Q: Which surface of the target does this antibody cover?

A: It covers several strands and an adjoining loop, rich in lysine and arginine, on the bacterial UPF0235 protein A2359_04885. All structures and binding outcomes here are predictions from modeling, not measurements.

Q: The target sequence is: MRIYVRVTPRAGKNEVLKISEGEYKVKVTAPPERGRANEKVIELLACHFEVPKSLVKIIAGKTARVKIIDVG

The starting antibody Fv is: VH: QVQLQQSGAELVRPGASVTLSCKASGYTFTYLDIHWVKQTPVHGLEWIGTIFPGDGDTAYNQKFKGKAILTAGKSSSTAYMELRSLTSEDSAVYYCTGQLLDLIYWGQGTLVTVSA VL: DVVMTQTPLSLPVSLGDQASISCRSSQSLLDSDGYADLHWYLQKPGQSPNLLIYKVSDRASGVPDRFSGSGSGTDFTLKISRVEAEDLGVYFCSQLGYTPYTFGGGTKLEIK

In silico complex, binder last:
Amino acid sequence: MRIYVRVTPRAGKNEVLKISEGEYKVKVTAPPERGRANEKVIELLACHFEVPKSLVKIIAGKTARVKIIDVG
Amino acid sequence: QVQLQQSGAELVRPGASVTLSCKASGYTFTYLDIHWVKQTPVHGLEWIGTIFPGDGDTAYNQKFKGKAILTAGKSSSTAYMELRSLTSEDSAVYYCTGQLLDLIYWGQGTLVTVSA
Amino acid sequence: DVVMTQTPLSLPVSLGDQASISCRSSQSLLDSDGYADLHWYLQKPGQSPNLLIYKVSDRASGVPDRFSGSGSGTDFTLKISRVEAEDLGVYFCSQLGYTPYTFGGGTKLEIK
Repeated sequence: MRIYVRVTPRAGKNEVLKISEGEYKVKVTAPPERGRANEKVIELLACHFEVPKSLVKIIAGKTARVKIIDVG
Repeated sequence: QVQLQQSGAELVRPGASVTLSCKASGYTFTYLDIHWVKQTPVHGLEWIGTIFPGDGDTAYNQKFKGKAILTAGKSSSTAYMELRSLTSEDSAVYYCTGQLLDLIYWGQGTLVTVSA
Repeated sequence: DVVMTQTPLSLPVSLGDQASISCRSSQSLLDSDGYADLHWYLQKPGQSPNLLIYKVSDRASGVPDRFSGSGSGTDFTLKISRVEAEDLGVYFCSQLGYTPYTFGGGTKLEIK
């Protein structure tokens, strides 16, 4: 499935929040630089959807606050 | 098509401040990252900073901290940049850009001239 | 800061020539997935810059296929297979992988 994800880096804690169907907010404590936040986003979404990390892919917007991500 | 309309040219005196605006249309404003870029003949293109209208967060080039202040009005779909304590080195064309996922859209630019 | 170095600074051509512009970064732009946030823009005379190529090789909407981008790591190239009059102007590369975001110094494509 394909979802929009708004990522907040340098947050106080890691969390995944469903906003609406197909739309999520992900907070990560990691900084945005060097793909650190993106790595944590993949990890958190994989855990949330109970899938392997290899099935979570950022398909657009790697350097944007709002991303498109495939899960599964 | 994201479109960015910037405010008109400014002629200002040293020591003053100026606020430039950038109105976005053609897509949901809160999904855009708004970057500000300075262009001069001497230094070329320089990134000033970014505002993320969806959460109000900002990121600045350290070179421009204290010089530039970025804000946004969600209801007006408009980003703002205040330039403070102007000097002749602030004379430039200033662009806003809208980043939507991997695509980048440019405003038409605003000329700021600082003259005594 | 990641320094972006473009060569040449000026590129005189005849219409119909092939043109090649180089952009080199002071450190690798590759992420763990093999993607690089390396972009190319064209600023035509009297206009703002416009996105030409994103993510090294993807053409923006409406960009003709005579434009192609390639490269990896630190070395990136923009090629124009047959230069037309509408291609004249200043070409910039940029990187968005590391803050501060940085631009190349520009390459002016002009008629001999």

How does it sit on the target?

A: Numbering runs sequentially along each chain, not by an antibody convention. Heavy-chain CDR-H1 reaches target Tyr4, Arg6 and Glu23 and, with CDR-H2, meets Arg65. CDR-H3 lies along the stretch from Ala60 to Ile68. Light-chain CDR-L1 faces target Lys62 and Thr63, and CDR-L3 touches Glu33 and Arg34. This is the first parent sequence, and a candidate replaces the parent only if it is predicted to bind better.

Q: Heavy-chain D102L + light-chain D31Q: good idea or bad idea for binding?

A: Bad idea; predicted binding drops sharply. In the parent, heavy-chain Asp102 rests against target Ala60 and hydrogen-bonds to the Gly61 backbone, while light-chain Asp31 forms a salt bridge with Lys62. Leucine's side chain cannot hydrogen-bond and glutamine has no charge, so either could be responsible. The candidate has no reliable modeled pose.

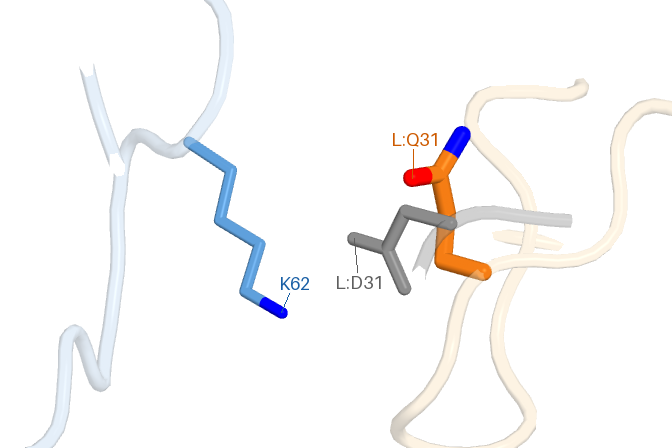
Light-chain D31Q is overlaid on the parent's pose near target Lys62, with the old side chain gray, the new one orange and the target blue. Dashes in these pictures mark polar contacts in a single prediction; the text goes by what most predictions agree on, which may be fewer bonds.

Q: How would heavy-chain D102N change the interaction?

A: It is predicted to weaken it greatly. Asparagine keeps the hydrogen bond to target Gly61 but loses the packing against Ala60. Since the two side chains are nearly the same size, the negative charge probably matters beside this basic loop.

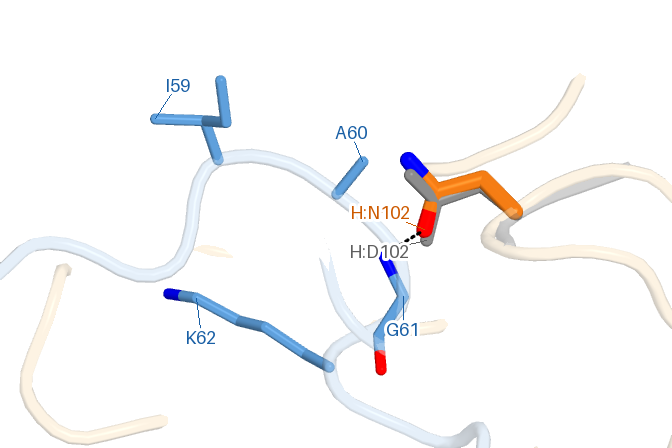
Heavy-chain D102N is shown with target Ile59, Ala60, Gly61 and Lys62.

Q: Is heavy-chain D102Q + light-chain G97Q a better binder than the parent sequence?

A: No, it is expected to be a far poorer one, and its placement is uncertain. Heavy-chain position 102 again loses its charge, while a bulky side chain replaces light-chain Gly97, which only grazes target Arg34. Losing the aspartate may be enough, given D102N.

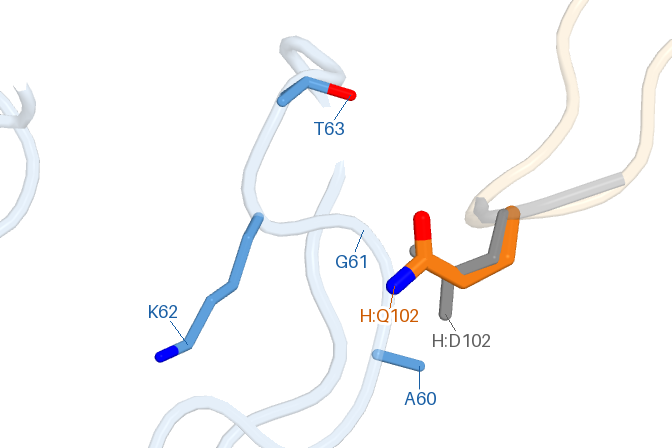
Heavy-chain D102Q is shown with target Ala60, Gly61, Lys62 and Thr63.

Q: Would heavy-chain Y31F + light-chain L96F bind any differently?

A: No, essentially no differently in the prediction. Heavy-chain Tyr31 lies against target Tyr4 and hydrogen-bonds to Glu23. Phenylalanine gives up that bond but keeps Tyr4 and adds Val66, plausibly an even trade. Light-chain position 96 just brushes target Thr63 with either residue.

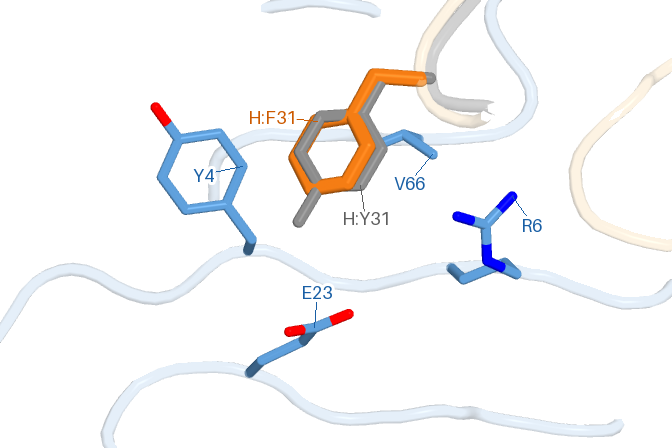
Heavy-chain Y31F is shown with target Tyr4, Arg6, Glu23 and Val66.

Q: Is heavy-chain D57Y + light-chain S32P a good idea?

A: No, computed binding falls steeply, with no dependable pose. Tyrosine cannot reproduce the salt bridge from heavy-chain Asp57 to target Arg65. Light-chain Ser32 has no stable contact, but proline could distort its loop, so the cause stays open.

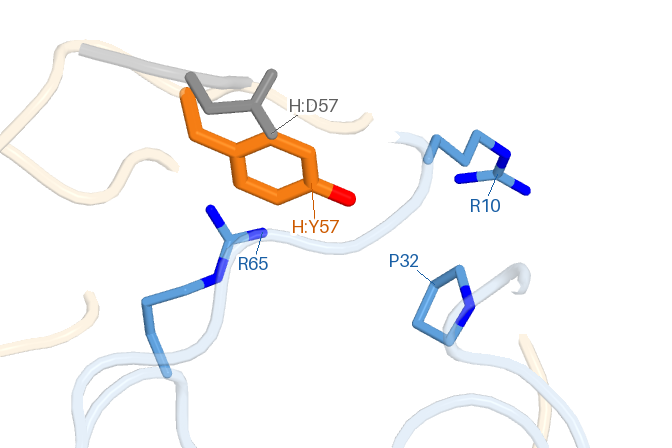
Heavy-chain D57Y is overlaid on the parent's pose near target Arg10, Pro32 and Arg65.

Q: What would heavy-chain D33A + light-chain D31L do to the interaction?

A: They would weaken it severely, according to the model. Heavy-chain Asp33 sits against target Ala64 and hydrogen-bonds to the Arg65 backbone; alanine holds neither. Light-chain Leu31 trades the Lys62 salt bridge for glancing contact with Arg34 and Thr63. Packing on target Ala60 and Arg34 is lost elsewhere, and new packing between heavy-chain Tyr31 and target Glu23 apparently cannot compensate.

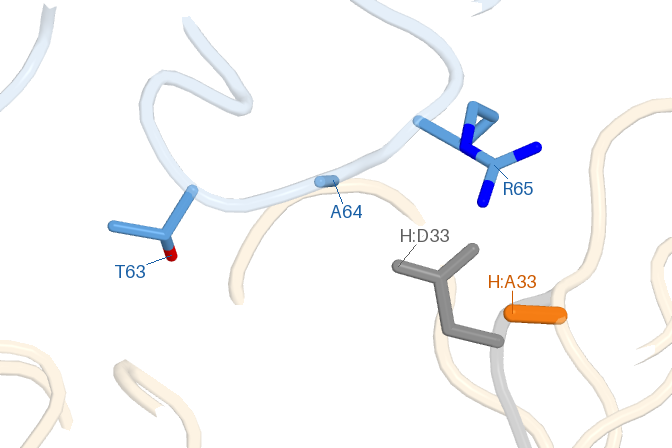
Heavy-chain D33A is shown with target Thr63, Ala64 and Arg65.

Q: Does heavy-chain D33N + heavy-chain D102I make a better binder?

A: No, a much poorer one is predicted, and it cannot be placed with confidence. Both aspartates hydrogen-bond to the target's backbone, at Arg65 and Gly61 respectively. Because position 102 is already known to be sensitive, this says little about Asn33 itself.

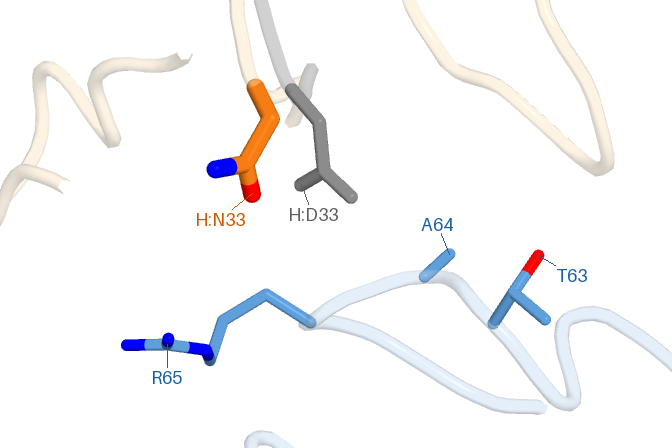
Heavy-chain D33N is overlaid on the parent's pose near target Thr63, Ala64 and Arg65.

Q: Would heavy-chain L101T + light-chain S32D alter binding?

A: Yes, modeled binding is far weaker. Heavy-chain Leu101 lies across target Ala60, Gly61, Lys67 and Ile68. Threonine keeps all but Lys67, yet offers less nonpolar surface. Light-chain Asp32 skims target Gly35 and Glu39, where like charges may repel. Either mutation could account for the loss.

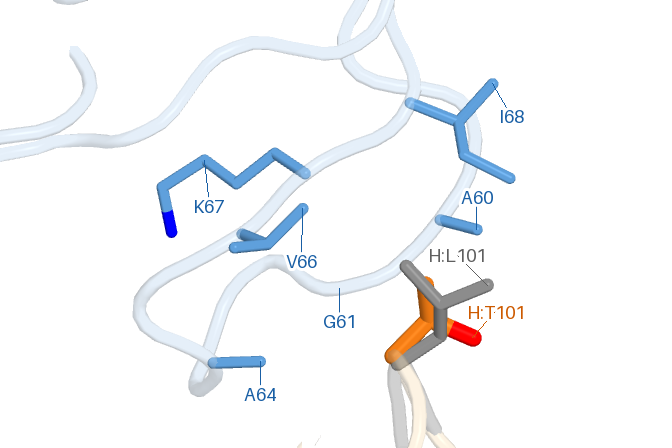
Heavy-chain L101T is shown with target Ala60, Gly61, Lys67 and Ile68.

Q: Heavy-chain Y31W + heavy-chain G54Y: good idea or bad?

A: Good idea; predicted affinity rises, and this becomes the parent sequence. Trp31 gives up the bond to target Glu23 but covers Tyr4 and Val66. Where Gly54 hardly reaches target Arg6, tyrosine packs against Arg6 and Lys25, whose long side chains suit an aromatic ring. The added packing seems to outweigh the loss of a salt bridge between heavy-chain Asp55 and target Arg65, though neither mutation can be credited alone.

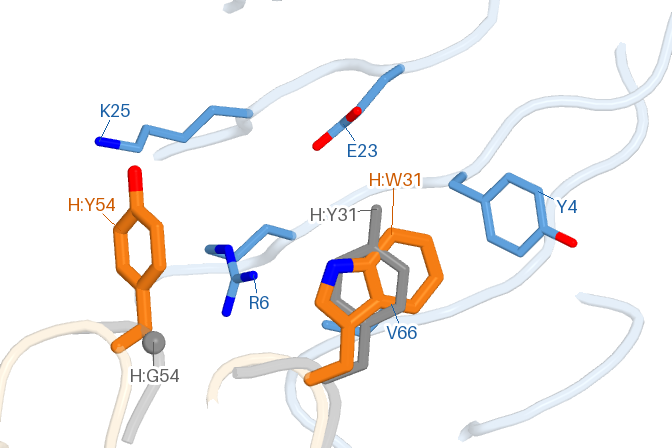
Heavy-chain Y31W + G54Y is shown with target Tyr4, Arg6, Glu23, Lys25 and Val66.

Q: How would heavy-chain D33T affect the interaction?

A: The prediction is a large weakening. Asp33 now rests against target Ala64 and Arg65 while bonding to the Arg65 backbone, and threonine makes no lasting contact. This lone mutation suggests that a hydroxyl cannot supply the reach or charge of the carboxylate.

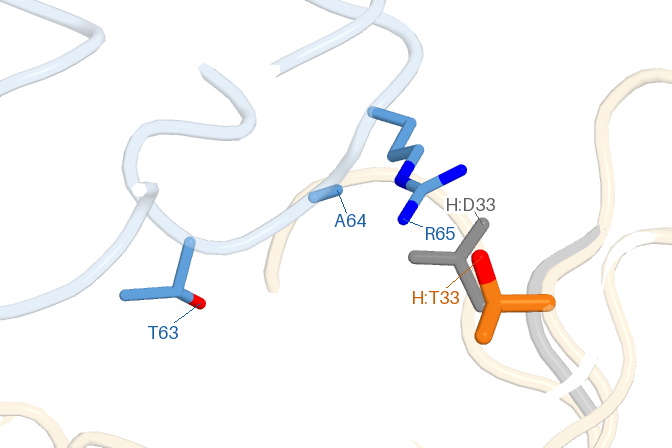
Heavy-chain D33T is shown with target Thr63, Ala64 and Arg65.

Q: Is the heavy-chain D33L version better than the parent sequence?

A: No, it is predicted to be far poorer, with no trustworthy pose. Leucine roughly matches aspartate in shape but cannot accept the hydrogen bond from target Arg65, so filling the space appears insufficient.

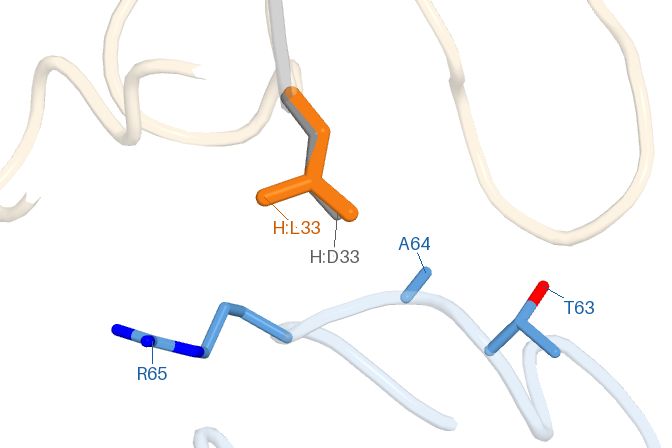
Heavy-chain D33L is overlaid on the parent's pose near target Thr63, Ala64 and Arg65.

Q: Would heavy-chain L101Y + light-chain D33L bind any differently?

A: No, computed binding is about the same, so the parent stays. Heavy-chain Tyr101 leaves target Gly61, keeps Ala60, Lys67 and Ile68, and adds Tyr4 and Val66. Light-chain position 33 swaps its Lys62 salt bridge for packing against Ile42. Heavy-chain Gln99 also gains contact with target Ala64, and light-chain Ser32 hydrogen-bonds to Glu39. Gains and losses may cancel.

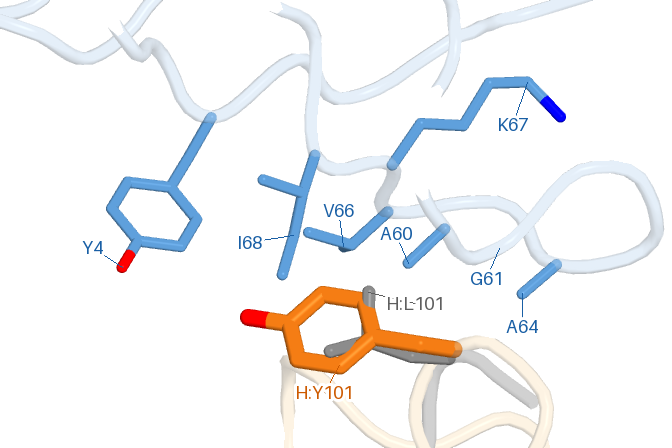
Heavy-chain L101Y is shown with target Tyr4, Ala60, Gly61, Val66, Lys67 and Ile68.

Q: Is heavy-chain D55N a good idea or a bad one?

A: A bad one; expected binding drops steeply, and no convincing pose emerges. Asp55 only grazes target Arg65 in this parent, so direct contacts do not explain the result. Longer-range attraction or the shape of CDR-H2 may be involved.

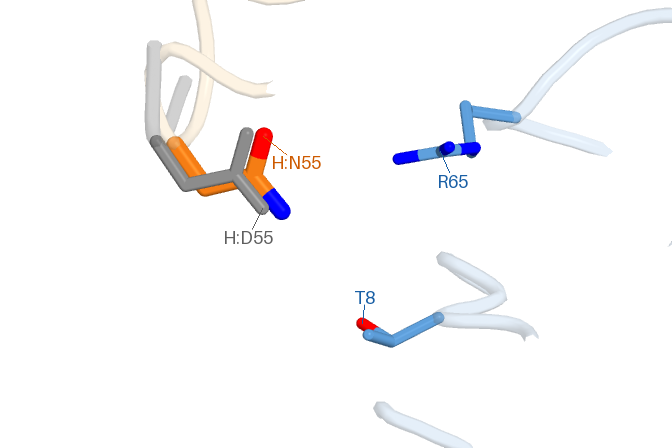
Heavy-chain D55N is overlaid on the parent's pose near target Thr8 and Arg65.

Q: How would heavy-chain Y54G + heavy-chain G56D change the interaction?

A: It likely wouldn't, going by the prediction, and the parent is kept. Glycine loses the packing on target Arg6 and Lys25, and position 56 has no consistent contact before or after. However, heavy-chain Asp55 regains its salt bridge to target Arg65, and light-chain Tyr98 hydrogen-bonds to Arg34. These may offset the missing ring.

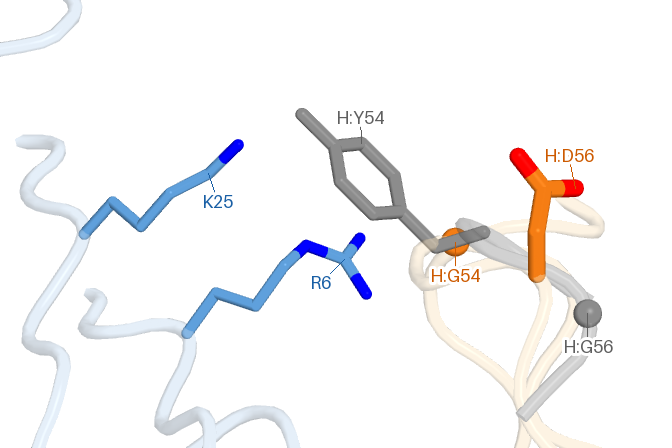
Heavy-chain Y54G + G56D is shown with target Arg6 and Lys25.

Q: Is light-chain D37Q a better binder than the parent sequence?

A: Yes, it is predicted to be better, and it is carried forward. Both side chains lie against target Thr63, so the contacts do not reveal why. Perhaps a neutral amide is easier to shield from water than a carboxylate with no salt-bridge partner.

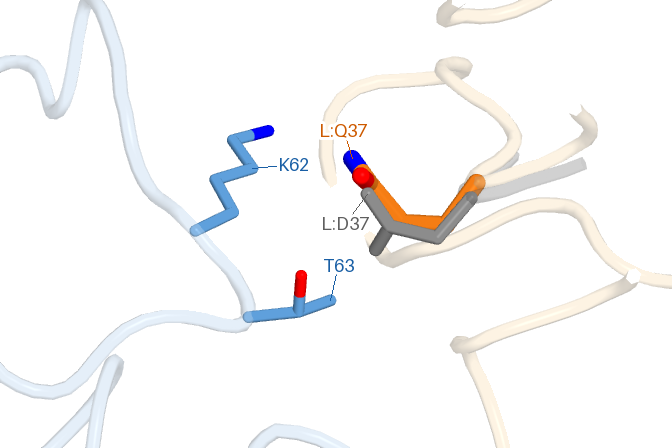
Light-chain D37Q is shown with target Lys62 and Thr63.

Q: Would heavy-chain F52D + heavy-chain L101K leave it binding differently?

A: Yes, much more weakly in the model, which finds no reliable placement. F52D removes a ring that rests on target Arg65. L101K puts a positive charge on a largely nonpolar patch beside target Lys67. Both are plausible causes.

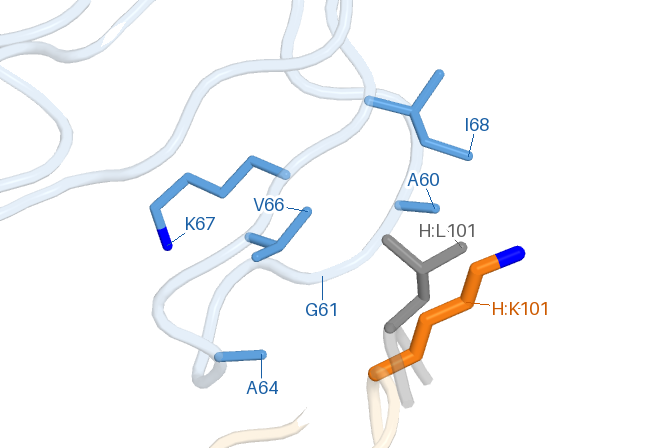
Heavy-chain L101K is shown with target Ala60, Gly61, Val66, Lys67 and Ile68.

Q: Heavy-chain L101I + light-chain Y35D: good idea or bad idea?

A: Good idea; predicted affinity rises, giving a new parent sequence. Heavy-chain Ile101 keeps target Ala60 and Ile68, leaves Gly61 and Lys67, and picks up Val66, a fitting nonpolar partner. Light-chain Tyr35 scarcely touches target Lys62 in the parent, whereas aspartate forms a salt bridge with it. Both may help, but their effects are not separated.

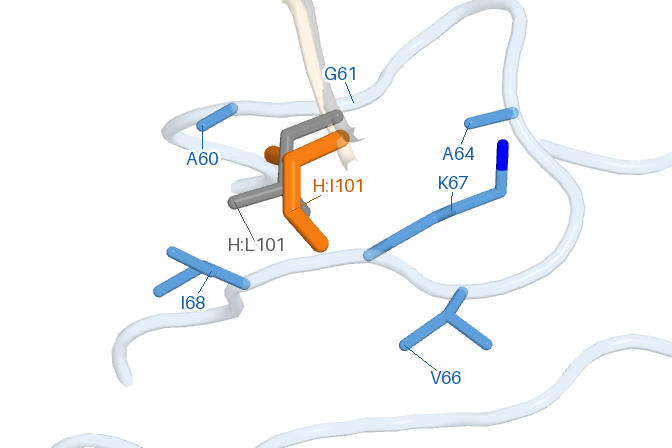
Heavy-chain L101I is shown with target Ala60, Gly61, Val66, Lys67 and Ile68.

Q: Which design is best overall?

A: The one carrying heavy-chain Y31W + G54Y + L101I and light-chain Y35D + D37Q. It is predicted to bind far better than the start, with a confidently modeled interface. Its sequence is: VH: QVQLQQSGAELVRPGASVTLSCKASGYTFTWLDIHWVKQTPVHGLEWIGTIFPYDGDTAYNQKFKGKAILTAGKSSSTAYMELRSLTSEDSAVYYCTGQLIDLIYWGQGTLVTVSA VL: DVVMTQTPLSLPVSLGDQASISCRSSQSLLDSDGDAQLHWYLQKPGQSPNLLIYKVSDRASGVPDRFSGSGSGTDFTLKISRVEAEDLGVYFCSQLGYTPYTFGGGTKLEIK

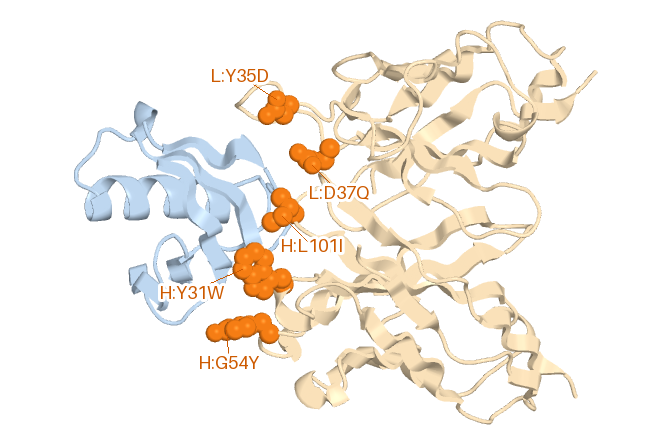
The whole final complex is shown with the target pale blue, the antibody pale orange and the mutated side chains as orange spheres.

Q: What does this target want from a binder?

A: The predictions favor aspartates placed around its basic loop. Heavy-chain Asp33 and Asp102 bond to the backbone of target Arg65 and Gly61, and heavy-chain Asp57 and Phe52 engage Arg65. Light-chain Asp31, Asp33 and Asp35 surround target Lys62. Beside target Thr63, neutral glutamine is favored at light-chain 37, while heavy-chain Gln99 supplies a hydrogen bond.

On the strands, the predictions favor broad packing: an aromatic at heavy-chain 31 over target Tyr4 and Val66, and a sizable hydrophobic side chain at heavy-chain 101 over Ala60, Val66 and Ile68. Heavy-chain Tyr54 covers target Arg6 and Lys25, though it appears dispensable, and heavy-chain Thr30 adds a backbone hydrogen bond to Arg6.

They argue most clearly against replacing heavy-chain Asp33, Asp55 or Asp102. Threonine or lysine at heavy-chain 101, and losing heavy-chain Phe52, heavy-chain Asp57 or light-chain Asp31, also look risky, but that evidence comes only from paired mutations.